Which changes help an antibody Fv against Regulator of ribonuclease activity B?

The target is Regulator of ribonuclease activity B from Humibacillus xanthopallidus.

Target sequence: MDAEHLLVFPDREAAELVAEQLEAAGLEGVRVVREALAGEDDSEAHEWAVHVRTPDEPAYAVEFLAIAERHDGWYDPHPHG

Starting antibody, heavy chain (HC) and light chain (LC), each numbered sequentially: VH: EVQLVESGGGLVRPGRSLRLSCTVSGFNMSSSVISWVRQAPGKGLEWISFIQSKRYGGTKEYAASVKGRFTISRDDSKNIAYLQMNSLKTEDTAVYYCTRGPKLRIFGLRMMFFDVWGQGTTVTVSS VL: DIQMTQSPSSLSASVGDRVTITCRTSQDSNIRIAWYQQKPGKAPKLLIFDNKYLMTGVPSRFSGSGSGTVFTLTISSLQPEDFAAYYCQQMGPSFLTFGQGTRLEIK

Folding the sequences together gives this model.
């Protein structure tokens, strides 16, 4: 059973760097999408979401939380609810 | 290695002030949420305050028990966060922990929890 | 304010026992829970975030579950090093609060 994950970054360069690292690690479904900031009212500020699909294993959530922290980003383990 | 080290605890009389410091290493403090949590002798954990990263507004929040008396601040260039404690009361006697809050969102809502803790510094308020 | 109530407040158990600690919230909304372990004289250690995700290095005998207003921490086969205090913590979306704690003692 696969799980979907979202890592969200303040700039495109961080998102693309993380996406490249996840692809190099062999993860699937990796893509970068531009999004408006959640909970922010700043039209100049956009977030860059990295989507990734993994087996449904709890260790991925901890790994992605750490990756987001290192790159000044946020992790969402429930992007679809 | 990720570390937070608290300092500045001690014995003070009621009504006096004390400033705690939290020195961080091994991570980028400027992008992190820093919090203070305390534990009175023999009691449970009580969240006191957090300060958001500058990127996300530097917002400060306080527990009702300390609001108006305590002030949290940060100096990212020195990798230090502070807790200024004014008008200390005997019920402020506790071990004070500095903590890091990872950045987690669920449905756009920012979550707060504490993945790295310092060793704590003891504040004793007694006459 | 969301209040977090843990049960039991204290518990005696033997090595090898299955132990369950419960955390109940005062409101039925999108509550997410973190769990902490604290050994005497030490800082708390984060075990679980978002109800069920084990932090790196936490033994697999620990698990978290629950939704709505009731959340559990389970230790499937208690080990000597597991005798500690355990705290649940509401992560969001409301005020930050900890449960009052559960003290797990050796029988």
């Amino acid at each position: 059973m696969d799980a979907e994950h979202l890592l969200v970054f303040p700039d495109r360069e961080a998102a693309e760097l993380v996406a490249e690292q996840l692809e190099a690690a062999g993860l699937e479904g990796v893509r970068v999408v531009r999004e408006a900031l959640a909970g922010e009212d700043d039209s100049e500020a956009h977030e860059w979401a990295v989507h990734v699909r993994t087996p449904d294993e709890p260790a991925y959530a901890v790994e992605f939380l750490a990756i987001a922290e290192r790159h000044d980003g946020w992790y969402d383990p429930h992007p679809h609810g | 290695e990720v570390q937070l080290v608290e300092s500045g605890g001690g014995l003070v009389r009621p009504g006096r002030s004390l400033r705690l410091s939290c020195t961080v290493s091994g991570f980028n403090m400027s992008s992190s949420v820093i919090s203070w949590v305390r534990q009175a002798p023999g009691k449970g954990l009580e969240w006191i305050s957090f300060i958001q990263s500058k990127r996300y507004g530097g917002t400060k929040e306080y527990a009702a028990s300390v609001k108006g008396r305590f002030t949290i601040s940060r100096d990212d260039s020195k990798n230090i966060a502070y807790l200024q404690m004014n008008s200390l009361k005997t019920e402020d006697t506790a071990v004070y922990y500095c903590t890091r809050g990872p950045k987690l969102r669920i449905f756009g809502l920012r979550m707060m929890f504490f993945d790295v803790w310092g060793q704590g510094t003891t504040v004793t308020v007694s006459s | 304010d969301i209040q977090m109530t843990q049960s039991p407040s204290s518990l005696s158990a033997s090595v090898g026992d299955r132990v369950t600690i419960t955390c109940r919230t005062s409101q039925d909304s999108n509550i997410r829970i973190a769990w902490y372990q604290q050994k005497p004289g030490k800082a708390p250690k984060l075990l679980i975030f978002d109800n069920k995700y084990l932090m790196t290095g936490v033994p697999s005998r620990f698990s978290g579950s629950g939704s709505g207003t009731v959340f559990t921490l389970t230790i499937s086969s208690l080990q000597p090093e597991d005798f500690a205090a355990y705290y649940c913590q509401q992560m969001g979306p409301s005020f930050l609060t900890f449960g009052q704690g559960t003290r797990l003692e050796i029988k």

Every structure and every binding outcome here was computed from modeled complexes, and nothing was measured.

The first variant combined HC R55N in CDR-H2 with HC R110K in CDR-H3, and predicted binding was improved. Arg55 had packed on target Pro10; Asn55 kept that contact and added a hydrogen bond to target Asp72. Lys110 stayed against target Trp74, as Arg110 had. Nearby, HC Ser53 gained a hydrogen bond to Asp72 and HC Arg100 a salt bridge with target Glu69, while HC Leu104 lost its packing on target Leu65. A short polar side chain probably suits the spot beside Asp72, though the two changes were not separated. This variant became the baseline.

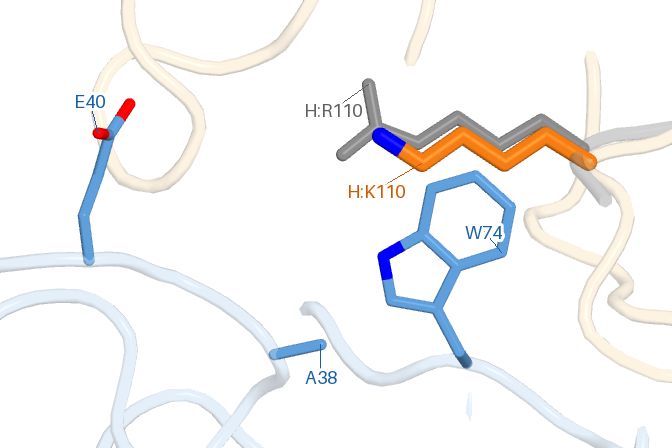
HC R110K near target Ala38, Glu40 and Trp74, with the old side chain in gray, the new one in orange and target residues in blue. Each close-up shows one of several predicted models, with close polar atoms joined by dashes; the text goes by what most predictions agree on, which may be fewer bonds.

Next came HC R100W in CDR-H3 with LC F49L in the light-chain framework. Predicted binding was much weaker, and the baseline stayed put. Arg100 had packed on Glu69 and formed a salt bridge with it; Phe49 had packed on target Ala61, Val62 and Leu65. The model gave no reliable placement for the variant, so its new contacts can't be read. Trp has no positive charge to offer Glu69, which may be part of the loss.

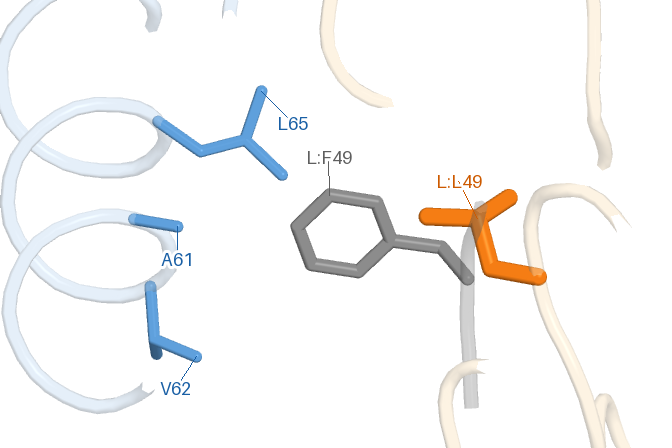
LC F49L near target Ala61, Val62 and Leu65.

HC S31R in CDR-H1, HC L104S in CDR-H3 and LC L54V in CDR-L2 were then tried together. This variant is predicted to destabilize the complex severely, so it was dropped. In the baseline, Ser31 packed on Asp72, Leu104 on target Tyr75 and Pro77, and Leu54 only grazed Val62. Again the modeled pose was too uncertain to give new contacts. Replacing greasy Leu104 with small, polar Ser plausibly hurt, but the other two changes can't be excluded.

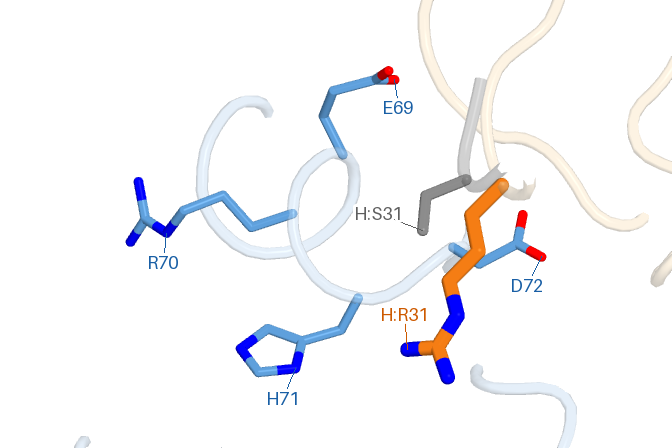
HC S31R laid onto the earlier design's pose, near target Glu69, Arg70, His71 and Asp72.

The following variant carried HC Y56L in CDR-H2 and HC L104I in CDR-H3, and predicted binding was reduced. Tyr56 had packed on Pro10, Asp72 and Trp74, and its side chain had hydrogen-bonded to the backbone of Asp72. Leu56 packed on target His46 instead. Ile104 kept Pro77, gave up Tyr75 and picked up Leu65. The hydrogen bond from Ser53 to Asp72 also disappeared. Leu can't hydrogen-bond through its side chain, a likely handicap at position 56. The baseline was unchanged.

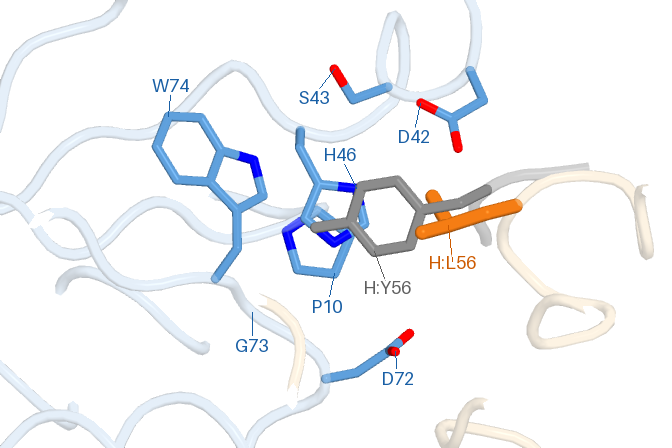
HC Y56L near target Pro10, Asp42, Ser43, His46, Asp72, Gly73 and Trp74.

Another variant joined HC S53A and HC Y56F, both in CDR-H2, to HC R100K in CDR-H3. Predicted affinity fell, and the baseline was kept. Ala53 lost the hydrogen bond to Asp72, and Phe56 retained only a faint touch on Trp74. Lys100 held the salt bridge with Glu69 but not the packing. HC Asn28 and Ser31 gained hydrogen bonds to Asp72, evidently without making up the difference. Both CDR-H2 changes removed a hydroxyl, which probably contributed to the loss.

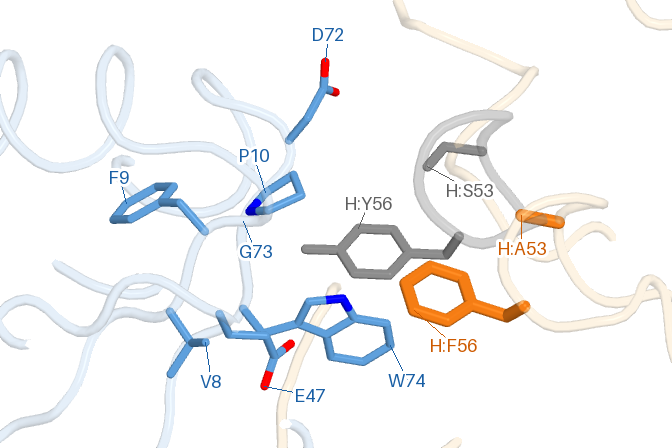
HC Y56F and HC S53A near target Val8, Phe9, Pro10, Glu47, Asp72, Gly73 and Trp74.

HC S31K in CDR-H1, HC Q52I in CDR-H2 and LC R32T in CDR-L1 made up the next variant. Predicted binding was far weaker, and the baseline held. Lys31 still packed on Asp72, just as Ser31 had. Gln52 had only brushed Trp74 and Arg32 had only brushed target His78; their replacements made no steady contact. These small differences don't account for so large a drop.

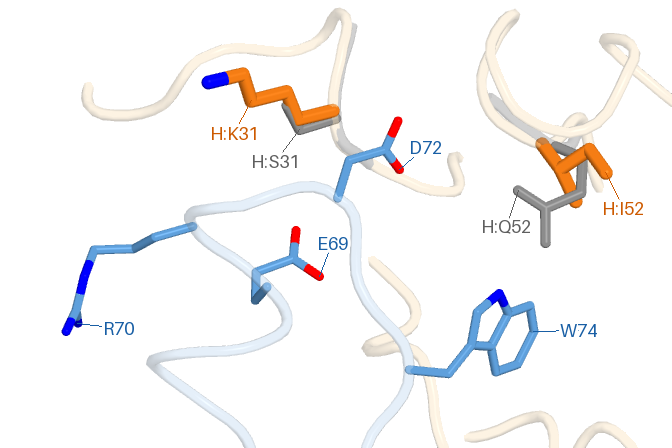
HC S31K and HC Q52I near target Glu69, Arg70, Asp72 and Trp74.

HC N55W in CDR-H2 was tested alongside HC L104V and HC I106F in CDR-H3, and the trio is predicted to destabilize the complex strongly. Trp55 still packed on Pro10 but lost the hydrogen bond to Asp72. Val104 made only slight contact with Leu65, Trp74, Tyr75 and Pro77, where Leu104 had packed firmly on the last two. Phe106 kept His78 and lost Pro77. Val is shorter than Leu, which fits the thinner contact at 104. The baseline did not move.

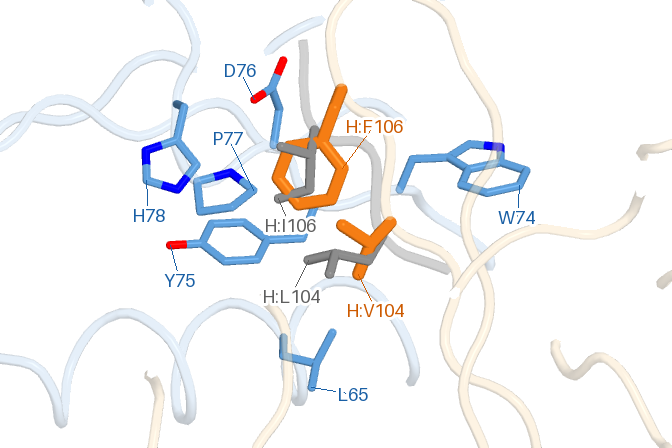
HC L104V and HC I106F near target Leu65, Trp74, Tyr75, Asp76, Pro77 and His78.

LC F49L came up again, this time with HC S53Y in CDR-H2. Predicted affinity fell sharply, and the baseline remained. Ser53 had hydrogen-bonded to Asp72, and Phe49 had covered Ala61, Val62 and Leu65. No dependable pose emerged, so the fate of those contacts is unknown. Leu is smaller than Phe and not aromatic, so it may cover that greasy patch less well, but Tyr53 could equally be to blame.

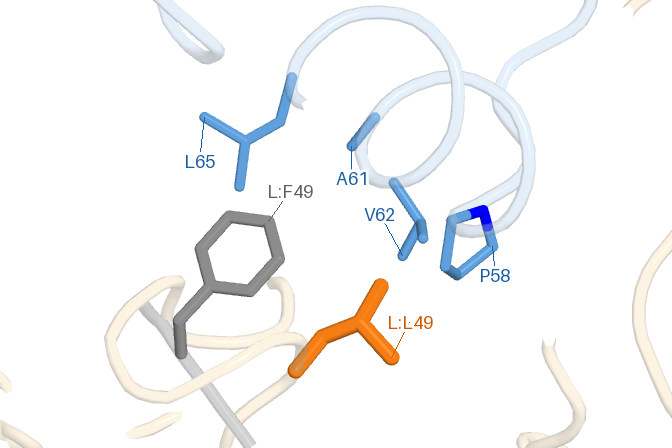
LC F49L near target Pro58, Ala61, Val62 and Leu65.

Two neighbors in CDR-H3 changed next, HC K103I and HC L104Y, and predicted binding was much reduced. Lys103 had formed a salt bridge with Asp72, packed on Asp72, Gly73 and Trp74, and paired backbone to backbone with Tyr75. Leu104 had packed on Tyr75 and Pro77. The variant's pose was too unsure to show what replaced them. Ile cannot make a salt bridge, so losing the charge facing Asp72 is a reasonable suspect. The baseline carried on unaltered.

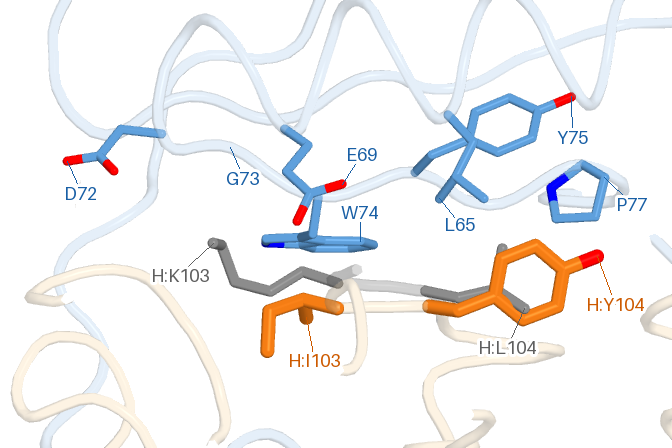
HC K103I and HC L104Y near target Leu65, Glu69, Asp72, Gly73, Trp74, Tyr75 and Pro77.

A further variant held HC F107Y and HC K110G in CDR-H3 plus LC D50E in CDR-L2. Predicted binding was weaker, and the baseline was retained. Tyr107 packed on His78 and target Gly81 as Phe107 had, and Glu50 preserved Asp50's hydrogen bond to His78. Gly110, however, barely met Trp74, where Lys110 had packed. With no side chain, Gly offers little to cover Trp74, and that is the clearest contact lost.

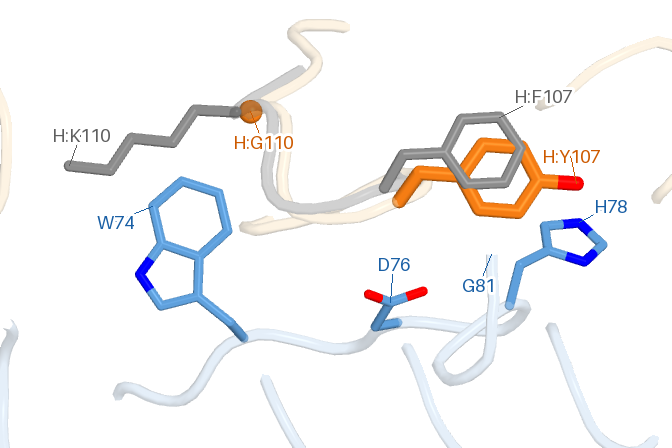
HC F107Y and HC K110G near target Trp74, Asp76, His78 and Gly81.

HC S31R in CDR-H1 returned with HC N55Y in CDR-H2 and HC K110V in CDR-H3. This variant is predicted to destabilize the complex, so the baseline stood. Arg31 packed on both Pro10 and Asp72, and Val110 still packed on Trp74. Tyr55 kept Pro10 but not the hydrogen bond to Asp72, and those from Ser53 and Tyr56 to Asp72 went too. The loss of polar contacts around Asp72 probably outweighed the extra packing.

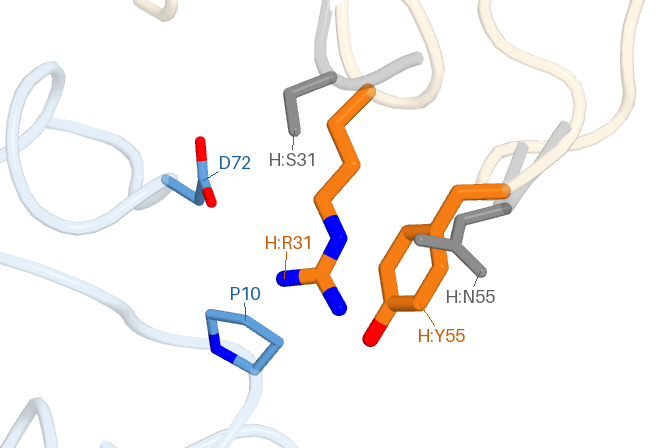
HC S31R and HC N55Y, with the old binder laid onto the new pose, near target Pro10 and Asp72.

Then came HC S31L in CDR-H1, HC P102L in CDR-H3 and LC I33V in CDR-L1. Predicted binding was improved, and this variant became the new baseline. Leu31 packed on Asp72 as Ser31 had. Leu102 kept Pro102's packing on Leu65 and added Glu69, while position 33 had no steady target contact either way. Lys103 gained a side-chain hydrogen bond to the backbone of Asp72 but lost some packing. The wider reach of Leu102 may have helped, though no variant isolated it.

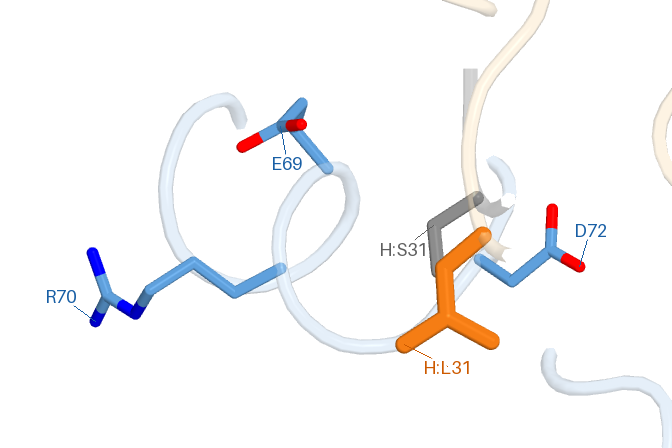
HC S31L near target Glu69, Arg70 and Asp72.

Against that baseline, HC S32A in CDR-H1 and LC K52V in CDR-L2 were paired, and predicted binding was essentially unchanged. Ser32 had hydrogen-bonded to Glu69, and Ala32 made no steady contact. Position 52 touched nothing steadily before or after. That hydrogen bond seems to have been worth little, unless K52V masked its loss. The baseline was not replaced.

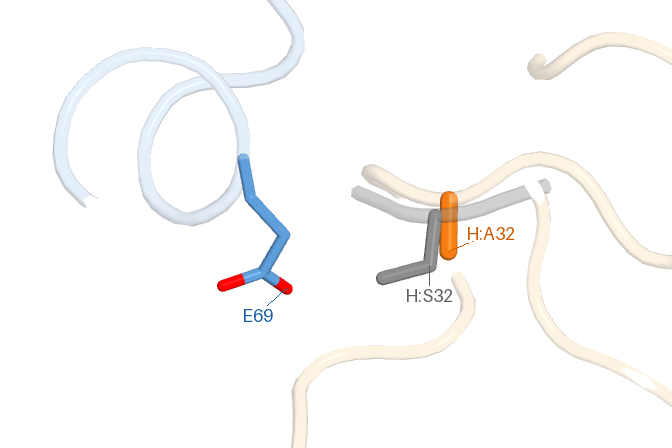
HC S32A near target Glu69.

HC R100S and HC G108R in CDR-H3 were combined with LC T56D in CDR-L2, and predicted affinity dropped steeply. Arg100 had packed on Glu69 and formed a salt bridge with it, Gly108 had no steady contact, and Thr56 just grazed Val62. The model could not place the variant with confidence. Ser carries no charge to pair with Glu69, a probable weakness, but the two added charged residues may matter as well. The baseline was left alone.

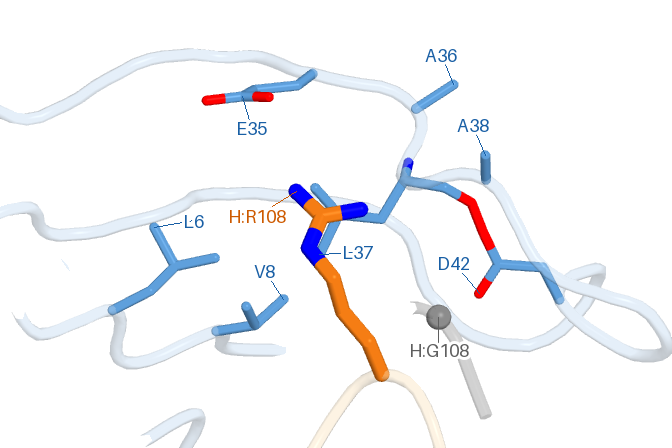
HC G108R laid onto the earlier design's pose, near target Leu6, Val8, Glu35, Ala36, Leu37, Ala38 and Asp42.

HC S53K and HC N55R in CDR-H2 were joined by HC L104T in CDR-H3. Predicted binding was far weaker, and the baseline survived. Lys53 swapped the hydrogen bond to Asp72 for a salt bridge, while Arg55 packed on Pro10 but lost both of Asn55's contacts with Asp72. Thr104 hydrogen-bonded to the backbone of Tyr75 instead of packing on it. Arg100 lost its contacts with Glu69. Extra positive charge near Asp72 evidently did not compensate for these losses.

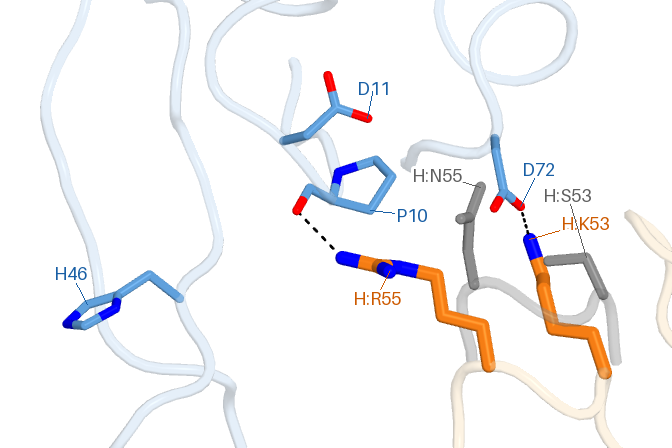
HC N55R and HC S53K near target Pro10, Asp11, His46 and Asp72.

HC S32A reappeared with HC G101A and HC F113V, both in CDR-H3, and predicted binding was stronger, making this variant the baseline. Ala32 again gave up the hydrogen bond to Glu69, and position 101 had no steady contact before or after. Val113 no longer packed on Leu65 as Phe113 had, but Leu104 moved from Tyr75 to Leu65, and HC Ile106 gained Pro77. Leu104 may have filled in for Phe113, yet the contacts don't clearly explain the gain.

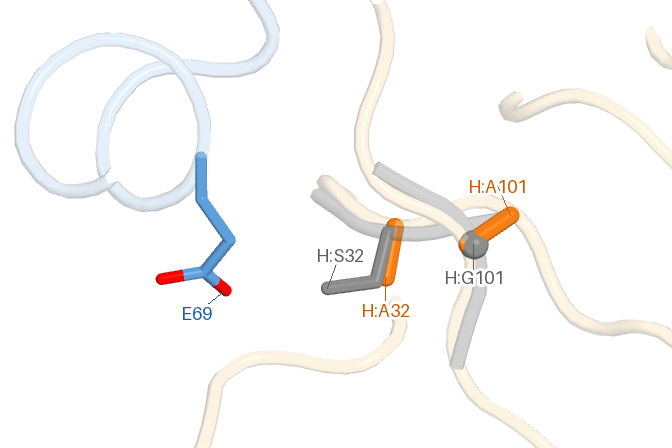
HC S32A and HC G101A near target Glu69.

That variant was the best overall, with predicted binding far stronger than the starting antibody's.

Final sequence: VH: EVQLVESGGGLVRPGRSLRLSCTVSGFNMSLAVISWVRQAPGKGLEWISFIQSKNYGGTKEYAASVKGRFTISRDDSKNIAYLQMNSLKTEDTAVYYCTRALKLRIFGLKMMVFDVWGQGTTVTVSS VL: DIQMTQSPSSLSASVGDRVTITCRTSQDSNIRVAWYQQKPGKAPKLLIFDNKYLMTGVPSRFSGSGSGTVFTLTISSLQPEDFAAYYCQQMGPSFLTFGQGTRLEIK

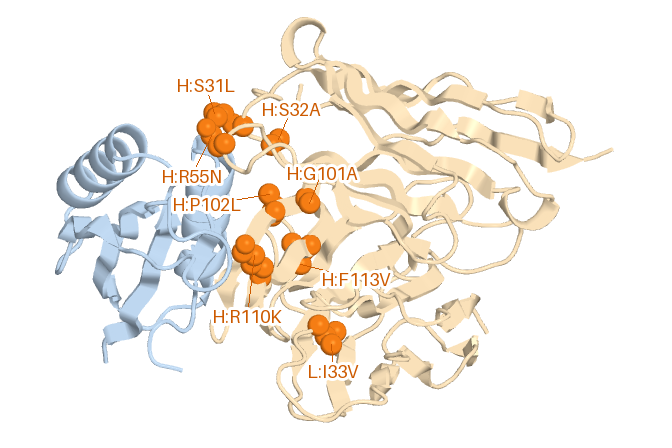
The whole final complex, with the target in pale blue, the binder in pale orange and side chains that differ from the start as orange spheres.

What does this target want from a binder? The predictions favor small polar residues in CDR-H2 facing Asp72: Ser at HC 53 and Asn at HC 55. Larger replacements appeared only in weaker variants, even when Lys53 formed a salt bridge. Tyr at HC 56 looks worth keeping, since both Leu and Phe came with losses. In CDR-H3, the predictions favor positive charge at HC 103 for Asp72 and Arg at HC 100 for Glu69; Lys100 kept the salt bridge but sat in a weaker variant. Leu suits HC 104, where Ser, Ile, Val, Tyr and Thr all accompanied losses, and Leu at HC 102 came with a gain. Lys at HC 110 covers Trp74, and Gly there gave up most of that contact. On the light chain, Phe49 should stay over Ala61, Val62 and Leu65, because Leu was in two much weaker variants. At HC 31, Leu came with a gain while Arg and Lys came with losses, for reasons the contacts don't show. HC 32 seems to tolerate Ala. Most of these changes were tested in combination, so treat each as a lean and test it alone before relying on it.